Student: What is the target?

Tutor: FliJ, a helical protein of the bacterial flagellar export machinery. The site is a mostly helical surface formed by its N-terminal stretch and a segment much later in the chain.

Student: The target's sequence is: MSTRLETLQRLMNLYAAVEQMHSTELQRLTTAVREAQQAIAVEQCAAQVARIDGRKALTEGDRVGWMMSETQQETAGWRRQKLEEVRVGREELSDAAREQYVASRLKKEQMKRVFEEMEARAQMEEGRRVQSSSDDLFLSRRRWTDAKEKTEEREEMKAS

The starting minibinder is: DYLEQIKELREDFKEGEGDISESLEEDFEVVAEAFKSGQPKIPLEALDEIAEEILKYAKKKKK

The two are predicted to dock like this:
Amino acid sequence: MSTRLETLQRLMNLYAAVEQMHSTELQRLTTAVREAQQAIAVEQCAAQVARIDGRKALTEGDRVGWMMSETQQETAGWRRQKLEEVRVGREELSDAAREQYVASRLKKEQMKRVFEEMEARAQMEEGRRVQSSSDDLFLSRRRWTDAKEKTEEREEMKAS
Amino acid sequence: DYLEQIKELREDFKEGEGDISESLEEDFEVVAEAFKSGQPKIPLEALDEIAEEILKYAKKKKK
């Protein structure tokens, strides 16, 4: 059987789980964007190497080498264009995931504040109920407990 | 797990309120299915509706 605060704690735990799942998805998509960027950089480097090889082939009169370098540059260009399409799509997904994460984080923090407010109110209401329905029995027990603790403190001070 | 926490949350609401609307039953099912399937897009709207009803109930019973 659960109290009202335990119910709110469960709800808060679910919001925290949702935030974490959105955070993990955002991290996955951010990594996917980075991988596409790295693949694009690889193709840019391949095109640069092909240009260097082509200039060398022209200088040396190597017709086949020059034709191969032109093909390699075209192939790298086409691959880069396809990879840019992939990167743009992944960035769109990453942006949407970021908005979801921010929304879920705000909801988790709102729920946390609600829980803390309800916890504080429940403690105040519990204190009021105990105070208003208390009689000499509760006050006598507190006085006896306090006196016992003071006596034990004095005995410890003497011994030290 | 989280599926057990959702079930317990539903039962806590039923014990306190006594009844759950059909709309709220759908919200519990949507949230449970999202966690069960591991969907990266958890339906925050359904969870928010559950939270609103729990908070209305908590305020109503406050004395």

What kind of evidence do we have?

Tutor: All structures and outcomes here are computed by a model, not measured. Each trial mutates the template, meaning the best binder so far, and is compared with it.

Student: What happens with leucine in place of Ala58, in the binder's third helix?

Tutor: The predicted effect is positive, and this becomes the template. Alanine hardly reaches FliJ, whereas leucine packs against the target's Arg4, Thr7 and Leu8. The longer nonpolar side chain probably fills space that a methyl group leaves empty.

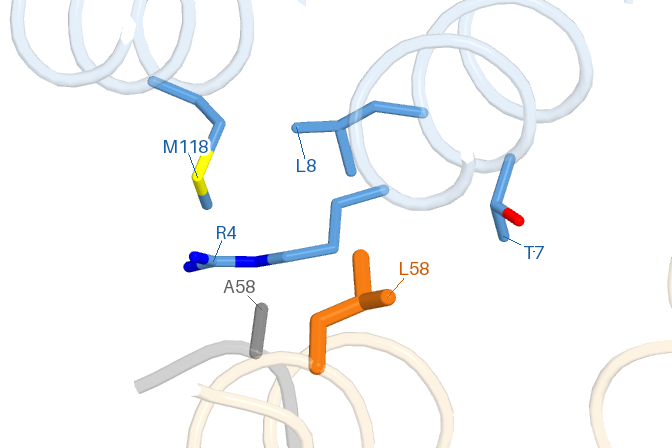
Leucine in place of Ala58 near FliJ's Arg4, Thr7, Leu8 and Met118, with the old side chain gray, the new one orange and target residues blue. These views use one predicted model apiece and draw its polar contacts as dashes; the text follows the consensus of the predictions, so the two can differ.

Student: And aspartate in place of Gln5, in the first helix?

Tutor: Computed binding stays about level, so the template stands. Glutamine hydrogen-bonds to FliJ's Asn13; aspartate instead touches its Leu14 and forms a salt bridge with its Arg10. The binder's Asp12 loses its own bridge to that arginine, so this looks like an even trade.

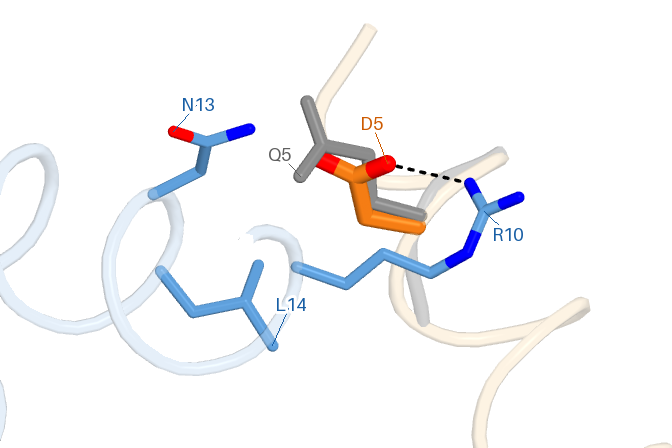
Aspartate in place of Gln5, with FliJ's Arg10, Asn13 and Leu14.

Student: What about valine in place of Ile54, in the third helix?

Tutor: The model sees little difference, and we keep isoleucine. Both branched, nonpolar side chains rest on the target's Leu11, so the extra carbon seems dispensable.

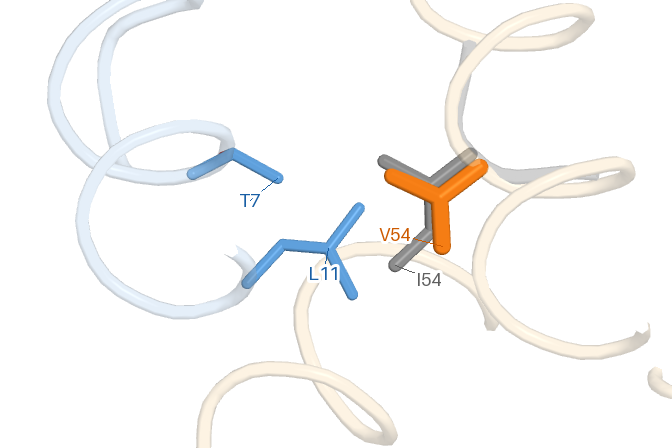
Valine in place of Ile54, with FliJ's Thr7 and Leu11.

Student: Phenylalanine in place of Ala51, a turn earlier?

Tutor: That variant is far less likely to bind, by the model, and is dropped. Alanine sits against FliJ's Leu11 and Tyr15, while phenylalanine yields no reliable arrangement of the complex. Presumably the helices lie too close here to admit a ring.

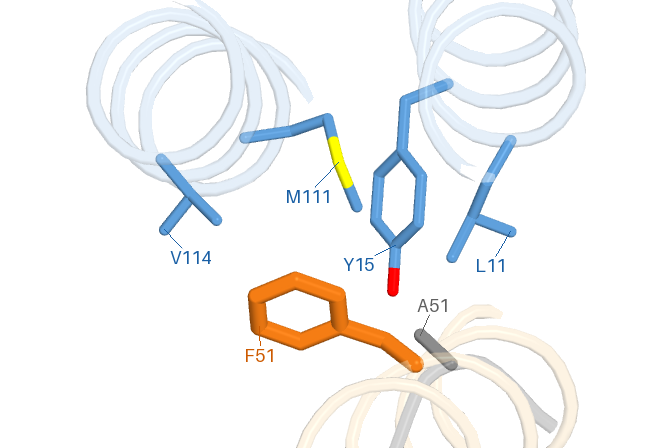
Phenylalanine in place of Ala51, with FliJ's Leu11, Tyr15, Met111 and Val114.

Student: How does tyrosine in place of Phe35 fare, in the second helix?

Tutor: Computed binding goes down, so phenylalanine stays. Its ring covers the target's Leu14, Ala17 and Met21, but tyrosine keeps only the methionine, and the binder's Tyr2 also leaves that leucine. The added hydroxyl may fit poorly against this greasy patch.

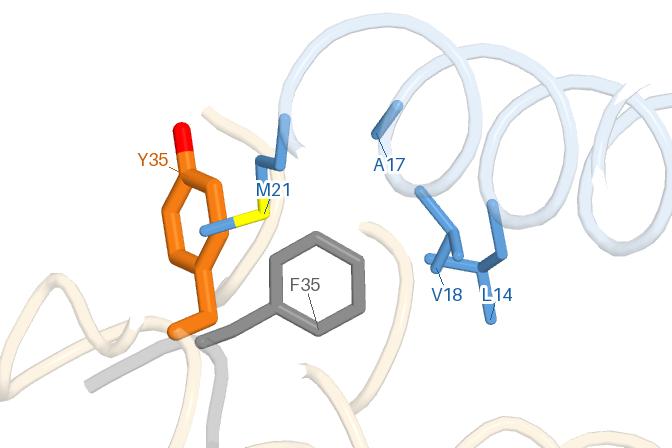
Tyrosine in place of Phe35, with FliJ's Leu14, Ala17, Val18 and Met21.

Student: Take asparagine in place of Lys41, in a loop, together with asparagine in place of Asp48, in the third helix.

Tutor: The pair is computed to be favorable, and both join the template. Position 41 only grazes FliJ before and after. Asn48 retains a hydrogen bond to the target's Tyr15 and still touches its Lys107, but gives up aspartate's salt bridge to that lysine. The contacts don't explain the gain, and neither mutation can be credited alone.

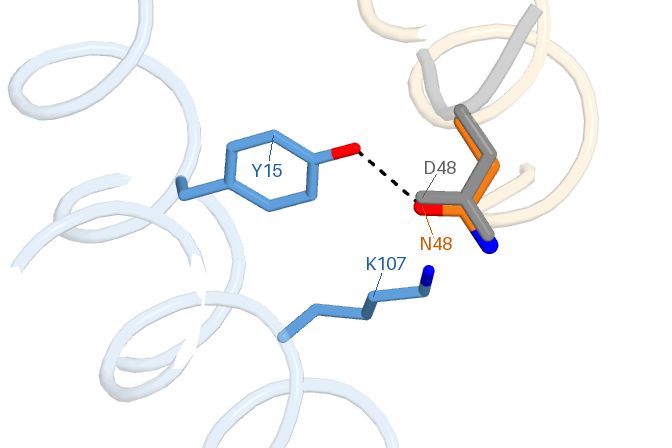
Asparagine in place of Asp48, with FliJ's Tyr15 and Lys107.

Student: What does phenylalanine in place of Leu58 do?

Tutor: The predicted effect is about neutral, and leucine remains. Like leucine, the ring lies on FliJ's Arg4 and Leu8; it adds contact with Thr7 and a backbone hydrogen bond to Arg4. Apparently either large nonpolar residue fills this spot adequately.

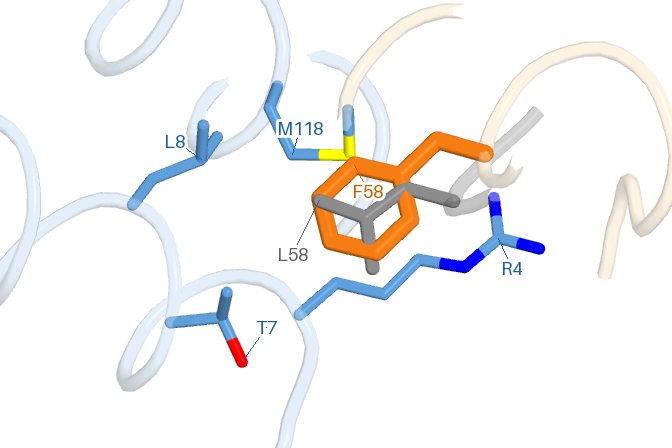
Phenylalanine in place of Leu58, with FliJ's Arg4, Thr7, Leu8 and Met118.

Student: And glutamate in place of both Leu47 and Ile54, along the third helix?

Tutor: Computed binding falls sharply, and the template is unchanged. Leu47 normally packs against the target's Leu14 and Tyr15, and Ile54 against its Leu11. With the glutamates, the model cannot place the binder confidently. Burying charge on a nonpolar surface is the likely cost, though the share of each mutation is unknown.

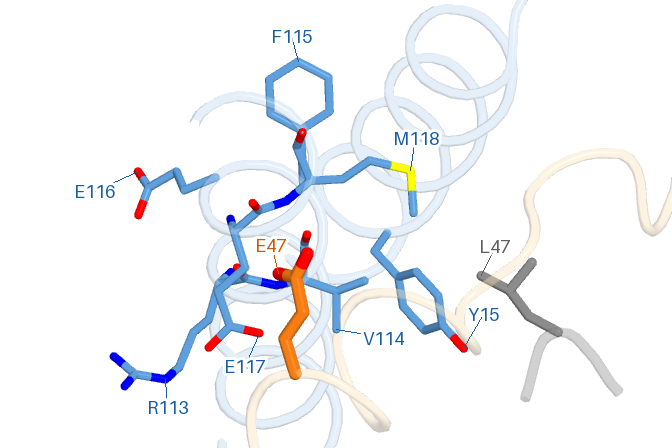
Glutamate in place of Leu47, overlaid on the template's pose, with target residues including Tyr15, Val114, Phe115 and Met118.

Student: What about aspartate in place of Gln5 on the present template?

Tutor: The variant is about as likely to bind, by the model, so glutamine stays. Again the hydrogen bond to FliJ's Asn13 goes, and Asp5 takes over the salt bridge to FliJ's Arg10 from the binder's Asp12. A new salt bridge may add nothing if it displaces an old one.

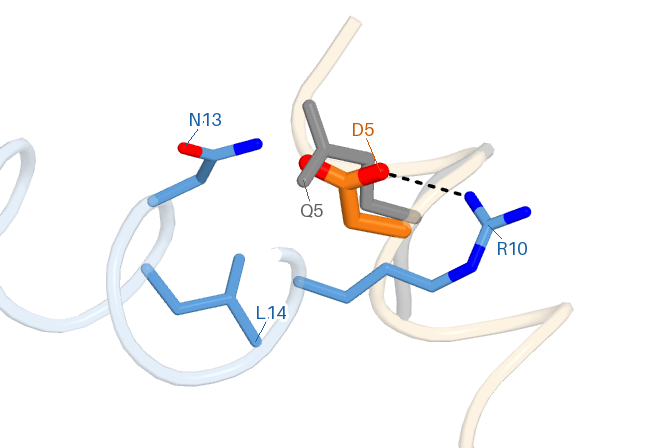
Aspartate in place of Gln5, beside FliJ's Arg10, Asn13 and Leu14.

Student: Alanine in place of both Leu55 and Leu58, late in the third helix?

Tutor: This is computed to be strongly unfavorable, so both leucines stay. Leu55 brushes the target's Leu8, Met111 and Val114, whereas Ala55 makes no lasting contact. Ala58 has a backbone hydrogen bond to FliJ's Arg4 but loses the packing on Arg4 and Leu8. The first trial suggests position 58 accounts for some of the drop; position 55 is never tested alone.

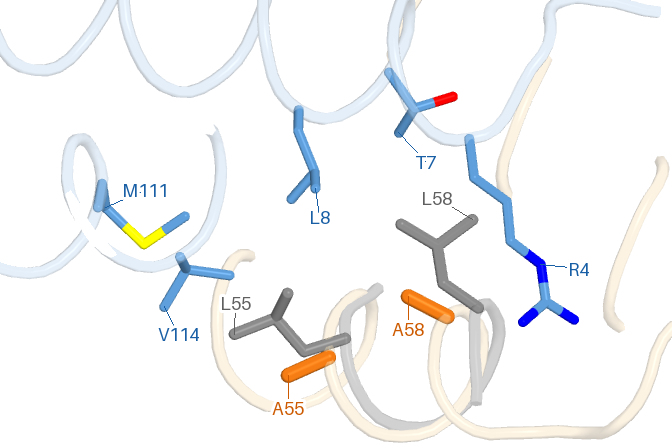
Alanine in place of Leu55 and Leu58, with FliJ's Arg4, Thr7, Leu8, Met111 and Val114.

Student: How about leucine in place of the loop's Pro40, with arginine in place of Ile54?

Tutor: The predicted effect is strongly negative, and neither is kept. Proline rests on FliJ's Glu25 and isoleucine on its Leu11, but the variant has no dependable pose. Both trials that put a charge at position 54 go badly, consistent with a need for nonpolar packing. Each includes another mutation, however, and here losing proline could loosen the loop.

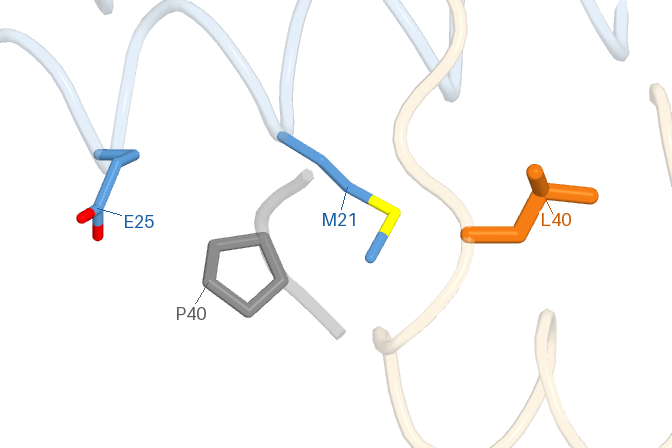
Leucine in place of Pro40, overlaid on the template's pose, with FliJ's Met21 and Glu25.

Student: And phenylalanine in place of Leu44 plus glutamine in place of Lys61, at opposite ends of the third helix?

Tutor: Computed binding goes up, and the template takes both. Leucine touches the target's Tyr15, Ala103 and Ser104; phenylalanine keeps these and reaches its Val18, His22 and Lys107, spanning both segments of the site. The neighboring binder loop shifts its contacts too, while position 61 still only skims FliJ's Arg4. The ring's broader packing is a plausible cause, but no variant separates the mutations.

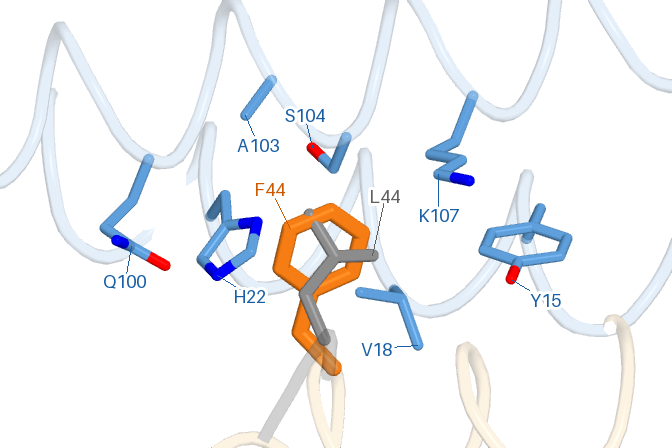
Phenylalanine in place of Leu44, with FliJ's Tyr15, Val18, His22, Gln100, Ala103, Ser104 and Lys107.

Student: What comes of leucine in place of Phe35, with lysine in place of Glu49 in the third helix?

Tutor: By the model, that variant is less likely to bind, and it is set aside. Leucine scarcely reaches FliJ's Leu14 and loses its Ala17 and Met21. Position 49 has no steady contact either way, though its charge reversal could matter. Taken with the tyrosine trial, this suggests the patch suits a ring that is both large and wholly nonpolar.

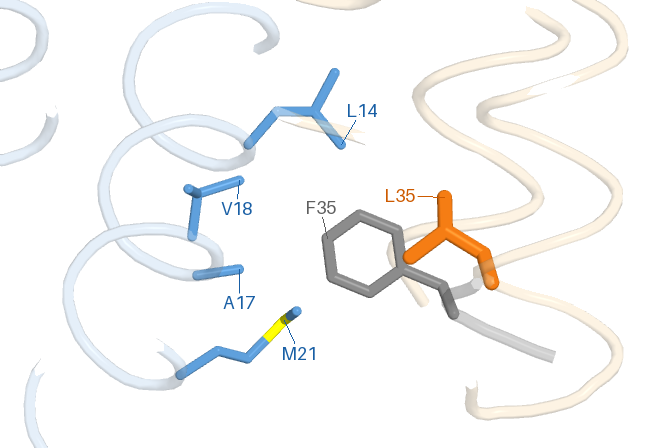
Leucine in place of Phe35, with FliJ's Leu14, Ala17, Val18 and Met21.

Student: Aspartate in place of Gln5, now with valine in place of Ile6 next door?

Tutor: The combination is computed to be unfavorable, so the template holds. Asp5 again swaps the hydrogen bond to the target's Asn13 for a salt bridge to its Arg10. Valine, like isoleucine, touches the target's Leu14, but several contacts fade elsewhere. Since aspartate alone is neutral on earlier templates, the smaller valine is a suspect, without being isolated.

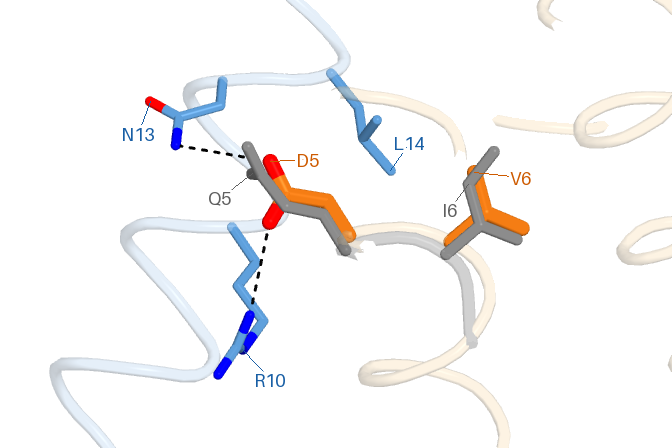
Aspartate in place of Gln5 and valine in place of Ile6, with FliJ's Arg10, Asn13 and Leu14.

Student: What about lysine in place of Leu9, in the first helix, and histidine in place of the loop's Ile42?

Tutor: Computed binding drops steeply, and both are discarded. Leu9 nestles among FliJ's Thr7, Arg10 and Leu11, and Ile42 lies against its Met21 and His22. The variant finds no convincing pose. Both mutations make nonpolar contacts polar, and lysine would bring positive charge near that arginine, so either could be responsible.

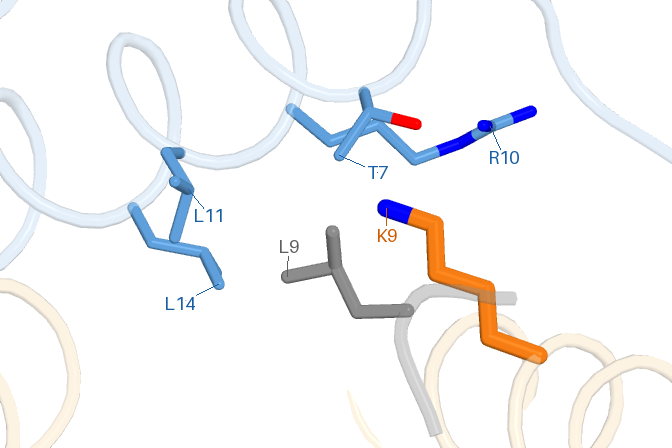
Lysine in place of Leu9, overlaid on the template's pose, with FliJ's Thr7, Arg10, Leu11 and Leu14.

Student: And alanine in place of Tyr2, at the start of the first helix?

Tutor: The predicted effect is negative, so tyrosine is retained. Its ring lies on the target's Leu14 and Ala17, which alanine hardly reaches. The binder's Gln5 and Leu9 also lose contacts, suggesting that the ring helps seat the whole helix.

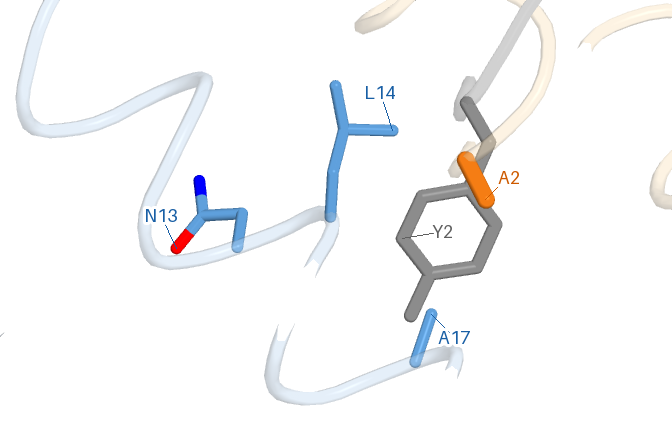
Alanine in place of Tyr2, with FliJ's Asn13, Leu14 and Ala17.

Student: Glycine in place of Asp12, further along that helix?

Tutor: The model finds it much less likely to bind, and aspartate stays. Asp12 hydrogen-bonds to FliJ's Ser2, including its backbone, and forms a salt bridge with its Arg10. Glycine holds none of these. The cost probably comes from losing that polar anchor, and glycine may also destabilize the helix.

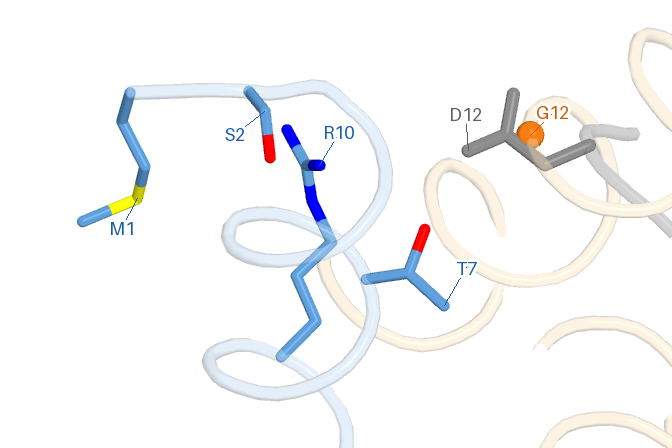
Glycine in place of Asp12, with FliJ's Met1, Ser2, Thr7 and Arg10.

Student: Which design comes out best overall?

Tutor: The template carrying Asn41, Phe44, Asn48, Leu58 and Gln61. It has a confidently modelled interface and is predicted to be far more likely to bind than the start.

Its sequence is: DYLEQIKELREDFKEGEGDISESLEEDFEVVAEAFKSGQPNIPFEALNEIAEEILKYLKKQKK

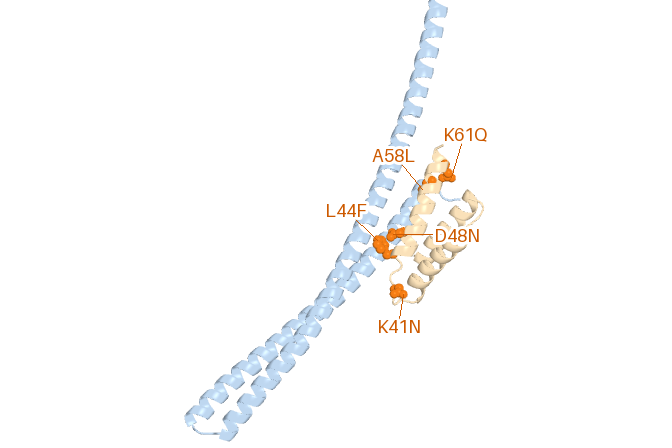
The final complex, with FliJ pale blue, the binder pale orange and side chains that differ from the start as orange spheres.

Student: So what does FliJ want from a binder?

Tutor: The predictions favor close nonpolar packing along the target's Leu8, Leu11, Leu14, Tyr15, Ala17, Val18 and Met21. On the binder, that means a large nonpolar residue at 58, a small one at 51, isoleucine or valine at 54, and the rings of Tyr2 and Phe35. Paired mutations also point, less firmly, to phenylalanine at 44 and to keeping Ile6, Leu9, Ile42, Leu47 and Leu55.

Among the binder's polar residues, the predictions favor Asp12, facing the target's Ser2 and Arg10, while the salt bridge from position 48 appears dispensable. They argue against bulk at 51, a hydroxyl on the ring at 35, trimming the large packing residues to alanine and, probably, any charge on the nonpolar face.